User: The target is the Immunity protein 30 domain-containing protein from Eubacteriales.

Target sequence: MTNFKELKNKIKHGDFQFVYDELKKSDFEYTLENIEKEFSSVDNRDMFCYLLYVVSNENTPKHTILLCDYLMYSGTFFYNRETVIKYLLDNCLVKSGNDITLIEWILSMYEYNPDSPYNEKEIANFNCIYDSLK

Starting nanobody, numbered sequentially along its chain: QVQLQESGGGLVQAGGSLRLSCAASRSISIFSALNWYRQPPGMQRELVATINRRDETDYADSVKGRFTISRDRARNTVYLQMNSLKPEDTGVYYCNAELKPIFAPEALNYWGQGTQVTVSS

A model of the two together, with the target as the first chain:
């Protein structure tokens, strides 16, 4: 059973590998559903460093989504985040061969927030790719 | 933008069954939750069934065991199978999709126009 209190304490003290290994044991969707709720009290700087560590350790669509979602939607305003988010997403799309989960998140981000790093033409292209994959 | 369109409502005898469909204009996989609500005559809209990203479902006590929510990701459609219908199930049924990024403070909600279900005694 995941002990989120212990994981939060580990993040606070920079033991990111421990947290990464523990969350890796869970279904990623379980992690997504609980991470905001359970880690809301974590200092934003610690949380950002942890998420950066995760992406650096394993550059998968799901981990990239986690960092990009945090940069975009956490309560902390990250200036110029759109540039970094676009860079991370574009690289991950190439490496993953247009992973469907990544494209779904990009489309959801555009639908949720009009300040998307992608323009209408790029989104239209993602929709075309998505339709071809499903 | 996201559009939801319900269908499958109608008039049915008590004890009968109906299957409601909700077609989405976008992939239903982008939503954090998909829901069915109903509004009985002269009453407030109430949650009937929900399905999350993991296909975990939950139901209002009044419909548990009689209603089943499901989805078809390939067809971008959400269903509500309604069995053993009662006159108290009468109302307008609404499809609802929640969009909540992982770290966003609030969800956005998208609603269909509703479909009428009438259960006669």
């Amino acid at each position: 059973m995941t002990n989120f209190k212990e994981l939060k304490n580990k993040i606070k003290h920079g033991d990111f590998q421990f947290v990464y290994d523990e969350l890796k044991k869970s279904d990623f969707e379980y992690t997504l559903e609980n991470i905001e709720k359970e880690f809301s009290s974590v200092d934003n700087r610690d949380m950002f460093c942890y998420l950066l560590y995760v992406v650096s350790n394993e550059n998968t669509p799901k981990h990239t989504i986690l960092l990009c979602d945090y940069l975009m939607y956490s309560g902390t305003f990250f200036y110029n985040r759109e540039t970094v988010i676009k860079y991370l997403l574009d690289n991950c799309l190439v490496k993953s061969g247009n992973d469907i989960t990544l494209i779904e998140w990009i489309l959801s981000m555009y639908e949720y927030n009009p300040d998307s790093p992608y323009n209408e033409k790029e989104i239209a292209n993602f929709n075309c790719i998505y339709d071809s994959l499903k | 933008q996201v559009q939801l369109q319900e269908s499958g409502g109608g008039l049915v005898q008590a004890g009968g069954s109906l299957r409601l469909s909700c077609a989405a204009s976008r992939s239903i996989s982008i939503f954090s939750a998909l829901n069915w609500y109903r509004q009985p005559p002269g009453m407030q809209r109430e949650l009937v069934a929900t399905i999350n990203r993991r296909d975990e479902t939950d139901y209002a006590d009044s419909v548990k065991g009689r209603f089943t929510i499901s989805r078809d990701r390939a067809r971008n459609t959400v269903y509500l199978q309604m069995n053993s219908l009662k006159p108290e199930d009468t109302g307008v049924y609404y499809c609802n999709a929640e969009l909540k990024p992982i770290f966003a403070p609030e969800a956005l909600n998208y609603w269909g126009q509703g479909t009428q279900v009438t259960v006669s005694s």

Reply: All structures and outcomes here are computed predictions, with no experimental check.

User: What does S27Y+F103I do? The nanobody's Ser27, in CDR1, hydrogen-bonds to target Tyr130. Its Phe103, in CDR3, nestles among target Ile35, Glu36, Met47, Leu66, Asp69, Tyr70, Tyr73 and Ser74.

Reply: The pair is predicted to diminish binding sharply, and the mutant cannot be placed reliably. Isoleucine may fill that largely hydrophobic pocket poorly, though the bulkier Tyr27 could also be responsible.

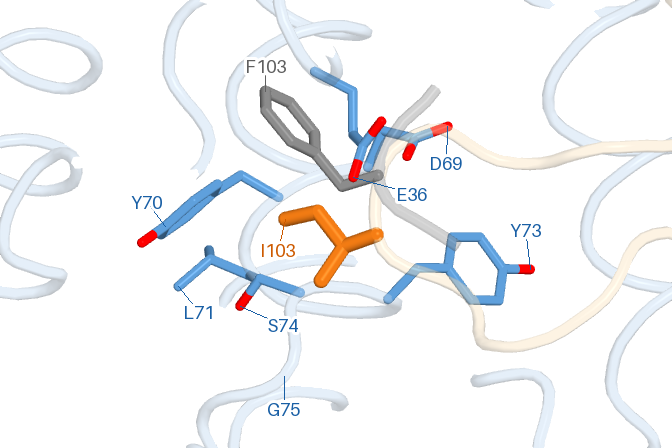
F103I is overlaid on the starting pose near target Asp69, Tyr70 and Tyr73, with the old side chain gray, the new one orange and target residues blue. The close-ups each come from a single predicted structure, whose polar contacts are dashed; the text goes by what most predictions agree on, which may be fewer bonds.

User: And R53Y+A104T+P105S? In CDR2, Arg53 grazes target Glu29 and Glu33. In CDR3, Ala104 rests against target Tyr73 and Tyr112, and Pro105 brushes Tyr73.

Reply: The modelled interaction gets much weaker, with no trustworthy pose. Threonine might crowd the two tyrosines, or losing proline might loosen the loop, but the three effects cannot be separated.

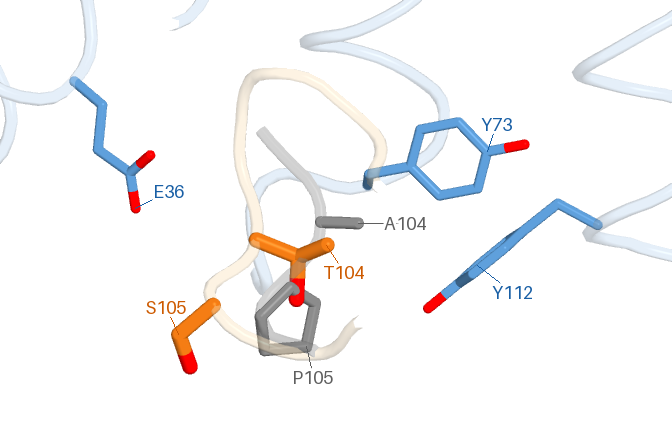
A104T and P105S are shown with target Glu36, Tyr73 and Tyr112.

User: What about P105I+L108W? Both are in CDR3, where Pro105 skims target Tyr73 and Leu108 leans on target Tyr112.

Reply: This is computed to be strongly unfavorable. The binding position becomes uncertain, so any reason is tentative, but tryptophan could be too large beside Tyr112.

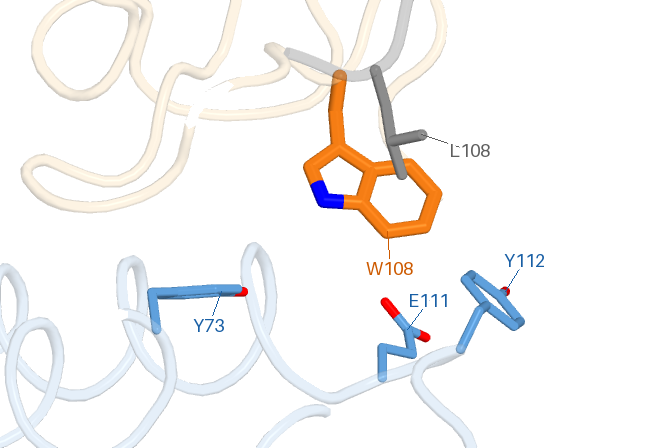
L108W is shown with target Tyr73, Glu111 and Tyr112.

User: How does P101N+F103M fare? CDR3's Pro101 lies against target Tyr73 and Tyr112, and Phe103 occupies the pocket around target Tyr70.

Reply: It is predicted to be very harmful, leaving no dependable pose. Two rigid rings give way to flexible side chains, which may cost both loop shape and close packing.

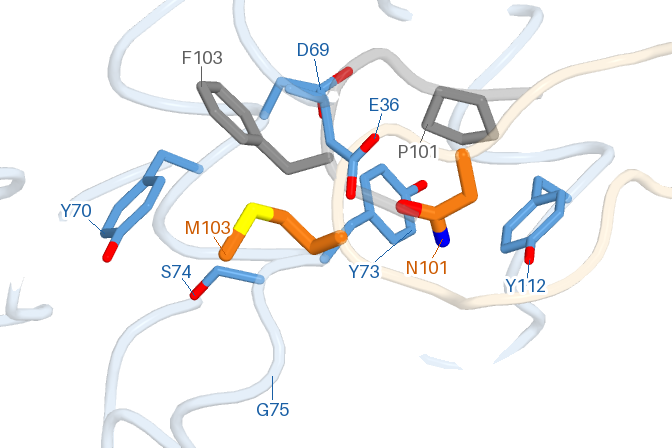
P101N and F103M are overlaid on the starting pose near target Tyr70, Tyr73 and Tyr112.

User: What of R54L+P101V? CDR2's Arg54 forms a salt bridge with target Asp27 and touches Glu29 and Tyr30. Pro101 meets the target's Tyr73 and Tyr112.

Reply: Predicted binding falls steeply, and no clear arrangement emerges. Leucine cannot form the salt bridge, and valine lacks proline's backbone constraint, so either could contribute. The starting nanobody remains the incumbent.

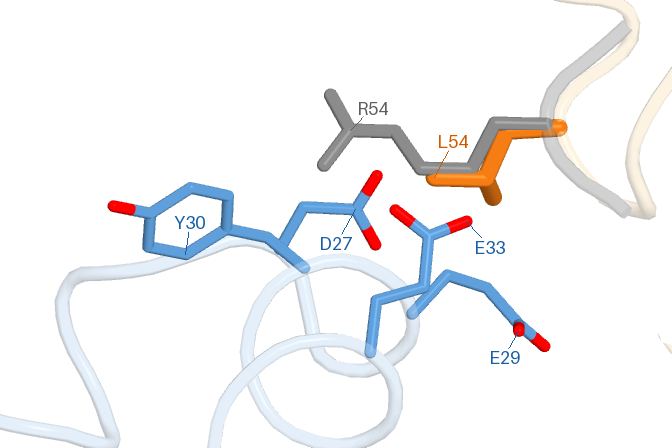
R54L is overlaid on the starting pose near target Asp27, Glu29 and Tyr30.

User: And S29Y+D55G+E56S? CDR1's Ser29 hydrogen-bonds to target Glu104. In CDR2, Asp55 has no consistent partner, and Glu56 sits near target Glu33.

Reply: These mutations are predicted to boost binding, and the mutant becomes the incumbent. Tyr29 lies against target Glu104, while Gly55 and Ser56 make no lasting contact. Framework Arg73 gains a salt bridge to target Glu104 and touches Ile100 and Lys134. The nanobody's Arg54 leaves target Tyr30, and its Phe103 leaves target Met47. Removing two negative charges plausibly eases repulsion from this acidic surface, though no mutation can be credited alone.

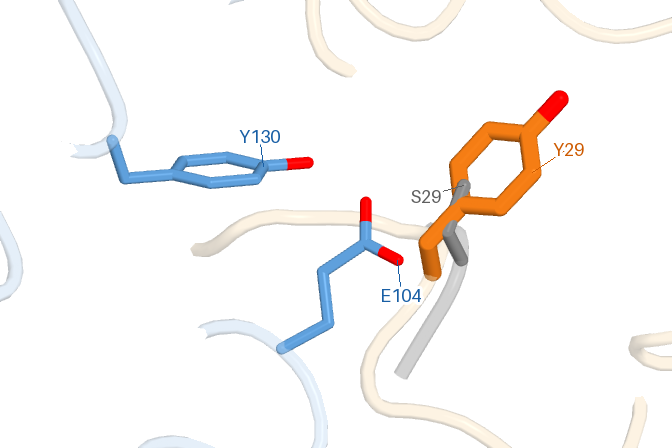
S29Y is shown with target Glu104 and Tyr130.

User: What happens with I30F+F103L+L108G? CDR1's Ile30 touches target Glu104, Leu107, Ser108 and Glu111. Phe103 sits in its pocket, and the nanobody's Leu108 contacts target Tyr112.

Reply: The modelled interaction becomes far weaker, and the pose is unresolved. Leucine lacks the pocket's aromatic ring, glycine offers Tyr112 no side chain, and Phe30 adds bulk, any of which might matter.

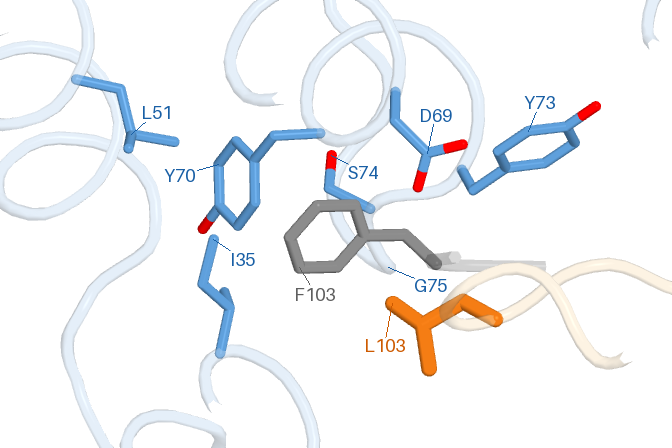
F103L is shown with target Ile35, Asp69, Tyr70 and Tyr73.

User: How about R54W+P105H? In the incumbent, Arg54 only grazes target Glu29, and Pro105 lightly touches target Tyr73.

Reply: The pair is predicted to be helpful and is carried forward. Trp54 settles against target Phe28, Leu32 and Thr101, His105 brushes target Glu36, and Ile30 loses target Glu104. A broad ring covering a hydrophobic patch is the likeliest explanation, although it is not tested alone. Proline also appears dispensable at nanobody position 105.

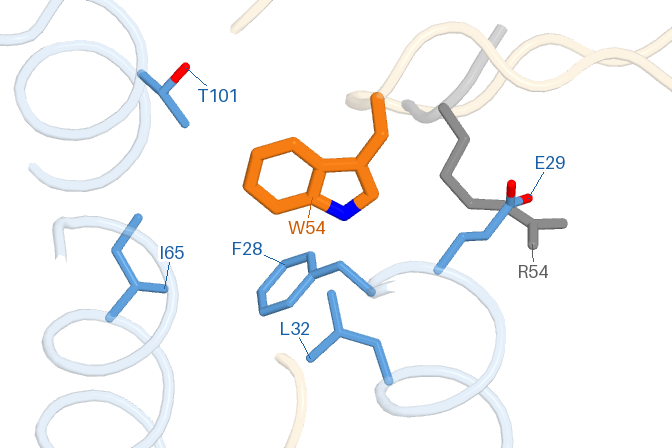
R54W is shown with target Phe28, Leu32 and Thr101.

User: And I28V+N52T? CDR1's Ile28 has no regular target contact, and CDR2's Asn52 hydrogen-bonds to target Glu29.

Reply: The modelled interaction gets stronger, making this the incumbent. Thr52 keeps the hydrogen bond and also nestles against Glu29, perhaps because it offers both a hydroxyl and a methyl group. Ile30 regains target Glu104. Val28 makes no stable contact, so any contribution from it is probably indirect.

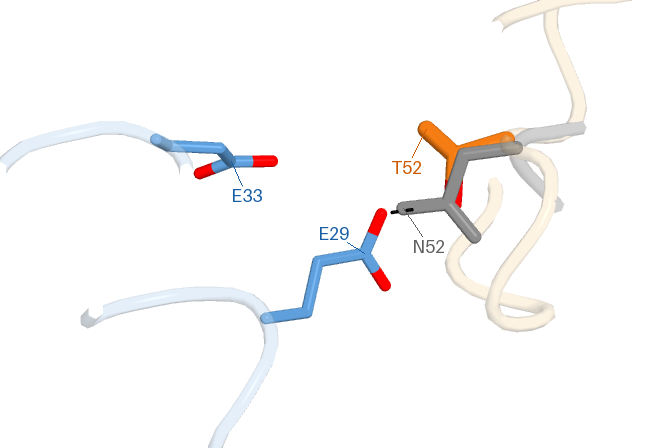
N52T is shown with target Glu29 and Glu33.

User: What does F103Y+Y110I do? Phe103 fills its pocket, with a backbone hydrogen bond to target Asp69, while CDR3's Tyr110 skims target Glu111.

Reply: It is computed to be highly unfavorable, with no reliable placement. The pocket may lack room for an added hydroxyl, or Tyr110 may help support the loop.

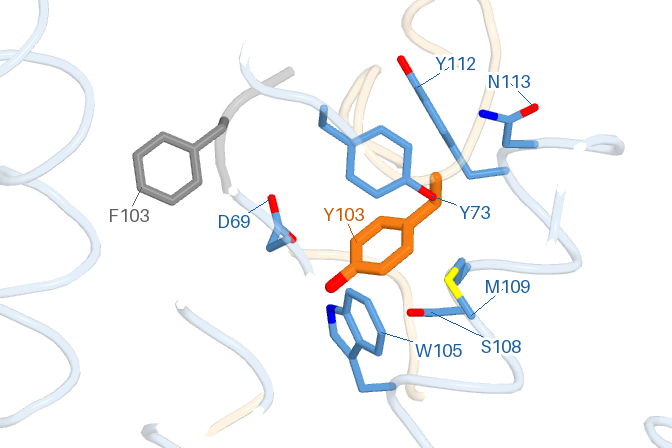
F103Y is overlaid on the incumbent's pose near target Asp69, Tyr73 and Tyr112.

User: What about I30P+S56F? Ile30 rests on target Glu104, Ser108 and Glu111, and Ser56 now has a backbone-mediated hydrogen bond with target Glu29.

Reply: The mutations are predicted to diminish binding greatly. Pro30 touches target Glu104 and Tyr130, and Phe56 lies against Glu29 without the hydrogen bond. The nanobody's Tyr29 and Phe103 gain target Leu107 and Met47, respectively, but its Ser27 loses Tyr130 and its framework Val2 loses Glu111. Proline may distort CDR1 and displace its neighbors.

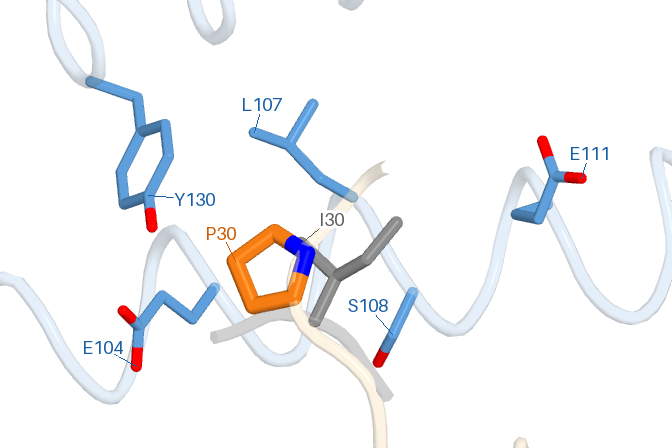
I30P is shown with target Glu104, Ser108, Glu111 and Tyr130.

User: And R26K+P101K? CDR1's Arg26 forms a salt bridge with target Glu111, and Pro101 sits against target Tyr73 and Tyr112.

Reply: This is predicted to be severely harmful. The nanobody shifts, Lys101 only grazes Tyr73, and Trp54 loses a contact with target Lys62. Lys26 retains the salt bridge, so suspicion falls on the long, charged side chain replacing a compact proline.

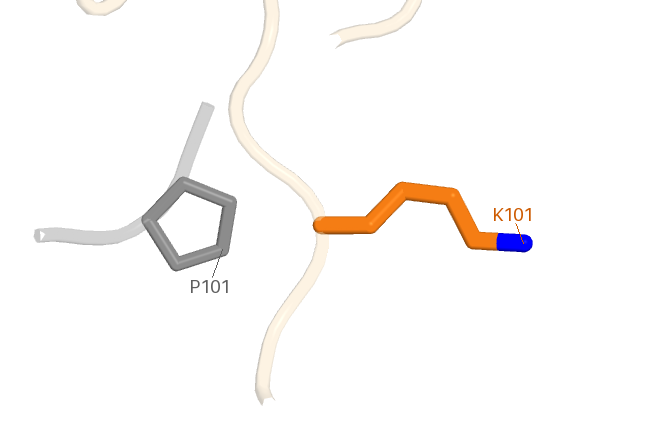
P101K is shown with the incumbent overlaid on the mutant's pose.

User: How does R26K+L108Y compare? The nanobody's Arg26 pairs with target Glu111, and its Leu108 touches target Tyr112.

Reply: It is predicted to be harmless but no real gain, so the incumbent stays. Lys26 keeps the salt bridge, and Tyr108 keeps the Tyr112 contact. Lysine thus seems acceptable at position 26, which points further to P101K in the previous mutant.

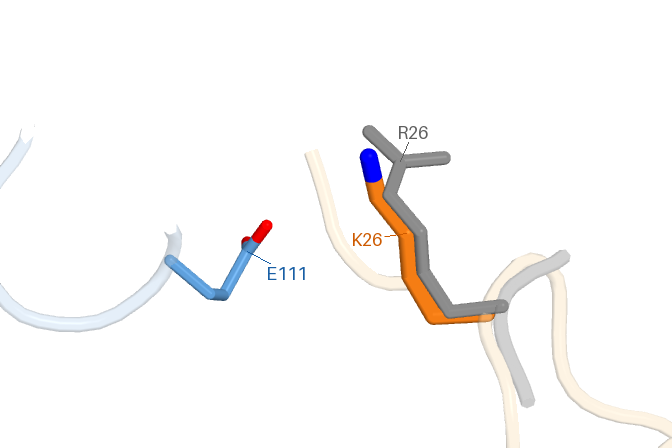
R26K is shown with target Glu111.

User: What of I30Y+R53L? Ile30 contacts target Glu104, Ser108 and Glu111. Arg53 now lies along target Trp105 and hydrogen-bonds to target Ser108 and the backbone of Thr101.

Reply: The modelled interaction gets much weaker. Tyr30 moves to target Ile65 and Trp105, while Leu53 merely brushes target Glu29. The nanobody's Val2, Tyr29 and Asn76 lose target Glu111, Glu104 and Lys134, respectively. Leucine cannot reproduce arginine's hydrogen bonds, and tyrosine may not fit isoleucine's place.

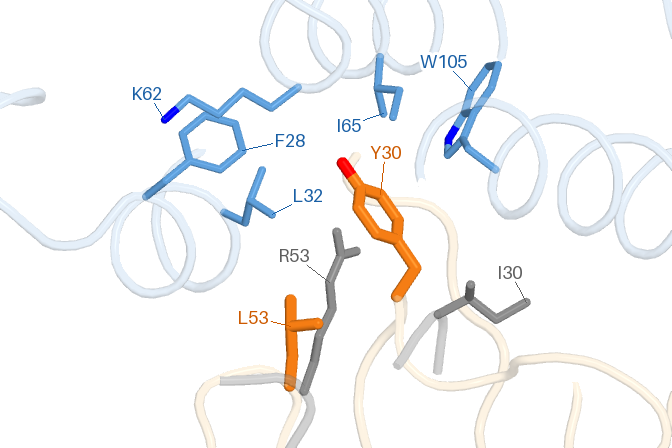
I30Y and R53L are shown near target Leu32, Ile65 and Trp105, with the incumbent overlaid on the mutant's pose.

User: And L99Q+F103V+E106G, all in CDR3? Leu99 touches target Ser108, Glu111 and Tyr112, Phe103 fills its pocket, and Glu106 has a backbone-mediated hydrogen bond with Tyr112.

Reply: The combination is computed to be very unfavorable and yields no credible pose. Glutamine adds polarity, valine probably underfills the pocket, and glycine may loosen the loop.

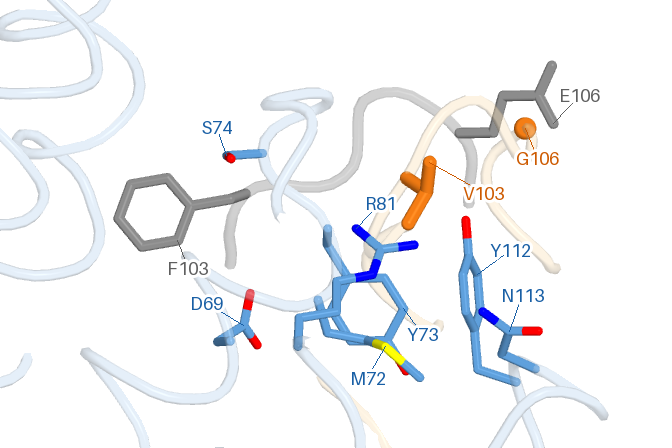
F103V and E106G are overlaid on the incumbent's pose near target Asp69, Tyr73 and Tyr112.

User: Which design comes out best, and what does this target want?

Reply: The best carries I28V+S29Y+N52T+R54W+D55G+E56S+P105H. It is predicted to bind far better than the start, with a confidently modelled interface.

Its sequence is: QVQLQESGGGLVQAGGSLRLSCAASRSVYIFSALNWYRQPPGMQRELVATITRWGSTDYADSVKGRFTISRDRARNTVYLQMNSLKPEDTGVYYCNAELKPIFAHEALNYWGQGTQVTVSS

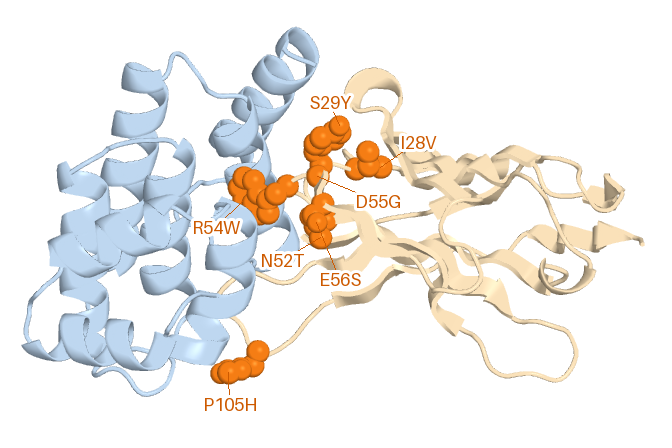
The final complex shows the target in pale blue and the nanobody in pale orange, with mutated side chains as orange spheres.

The predictions favor a hydrophobic CDR3. Phe103 fills the pocket around target Tyr70, Ile102 meets target Leu32 and Leu66, and both make backbone hydrogen bonds with target Asp69. Compact Pro101 and Ala104, along with Leu99 and leucine or tyrosine at 108, cover target Tyr112.

In CDR2, they favor Trp54 on target Phe28 and Leu32, Arg53 beside target Trp105, and small, uncharged residues at 52, 55 and 56 near the target's acidic Glu29 and Glu33. In CDR1, they favor a positive charge at 26 for target Glu111, Ser27 for target Tyr130, and Tyr29 and Ile30 against target Glu104, which also pairs with framework Arg73.

The changes to avoid are acidic residues in that stretch of CDR2 and replacements of the nanobody's Phe103, Pro101, Ile30 or Arg53. Every mutant altering one of those four is predicted to bind far more weakly, though each also carries other mutations.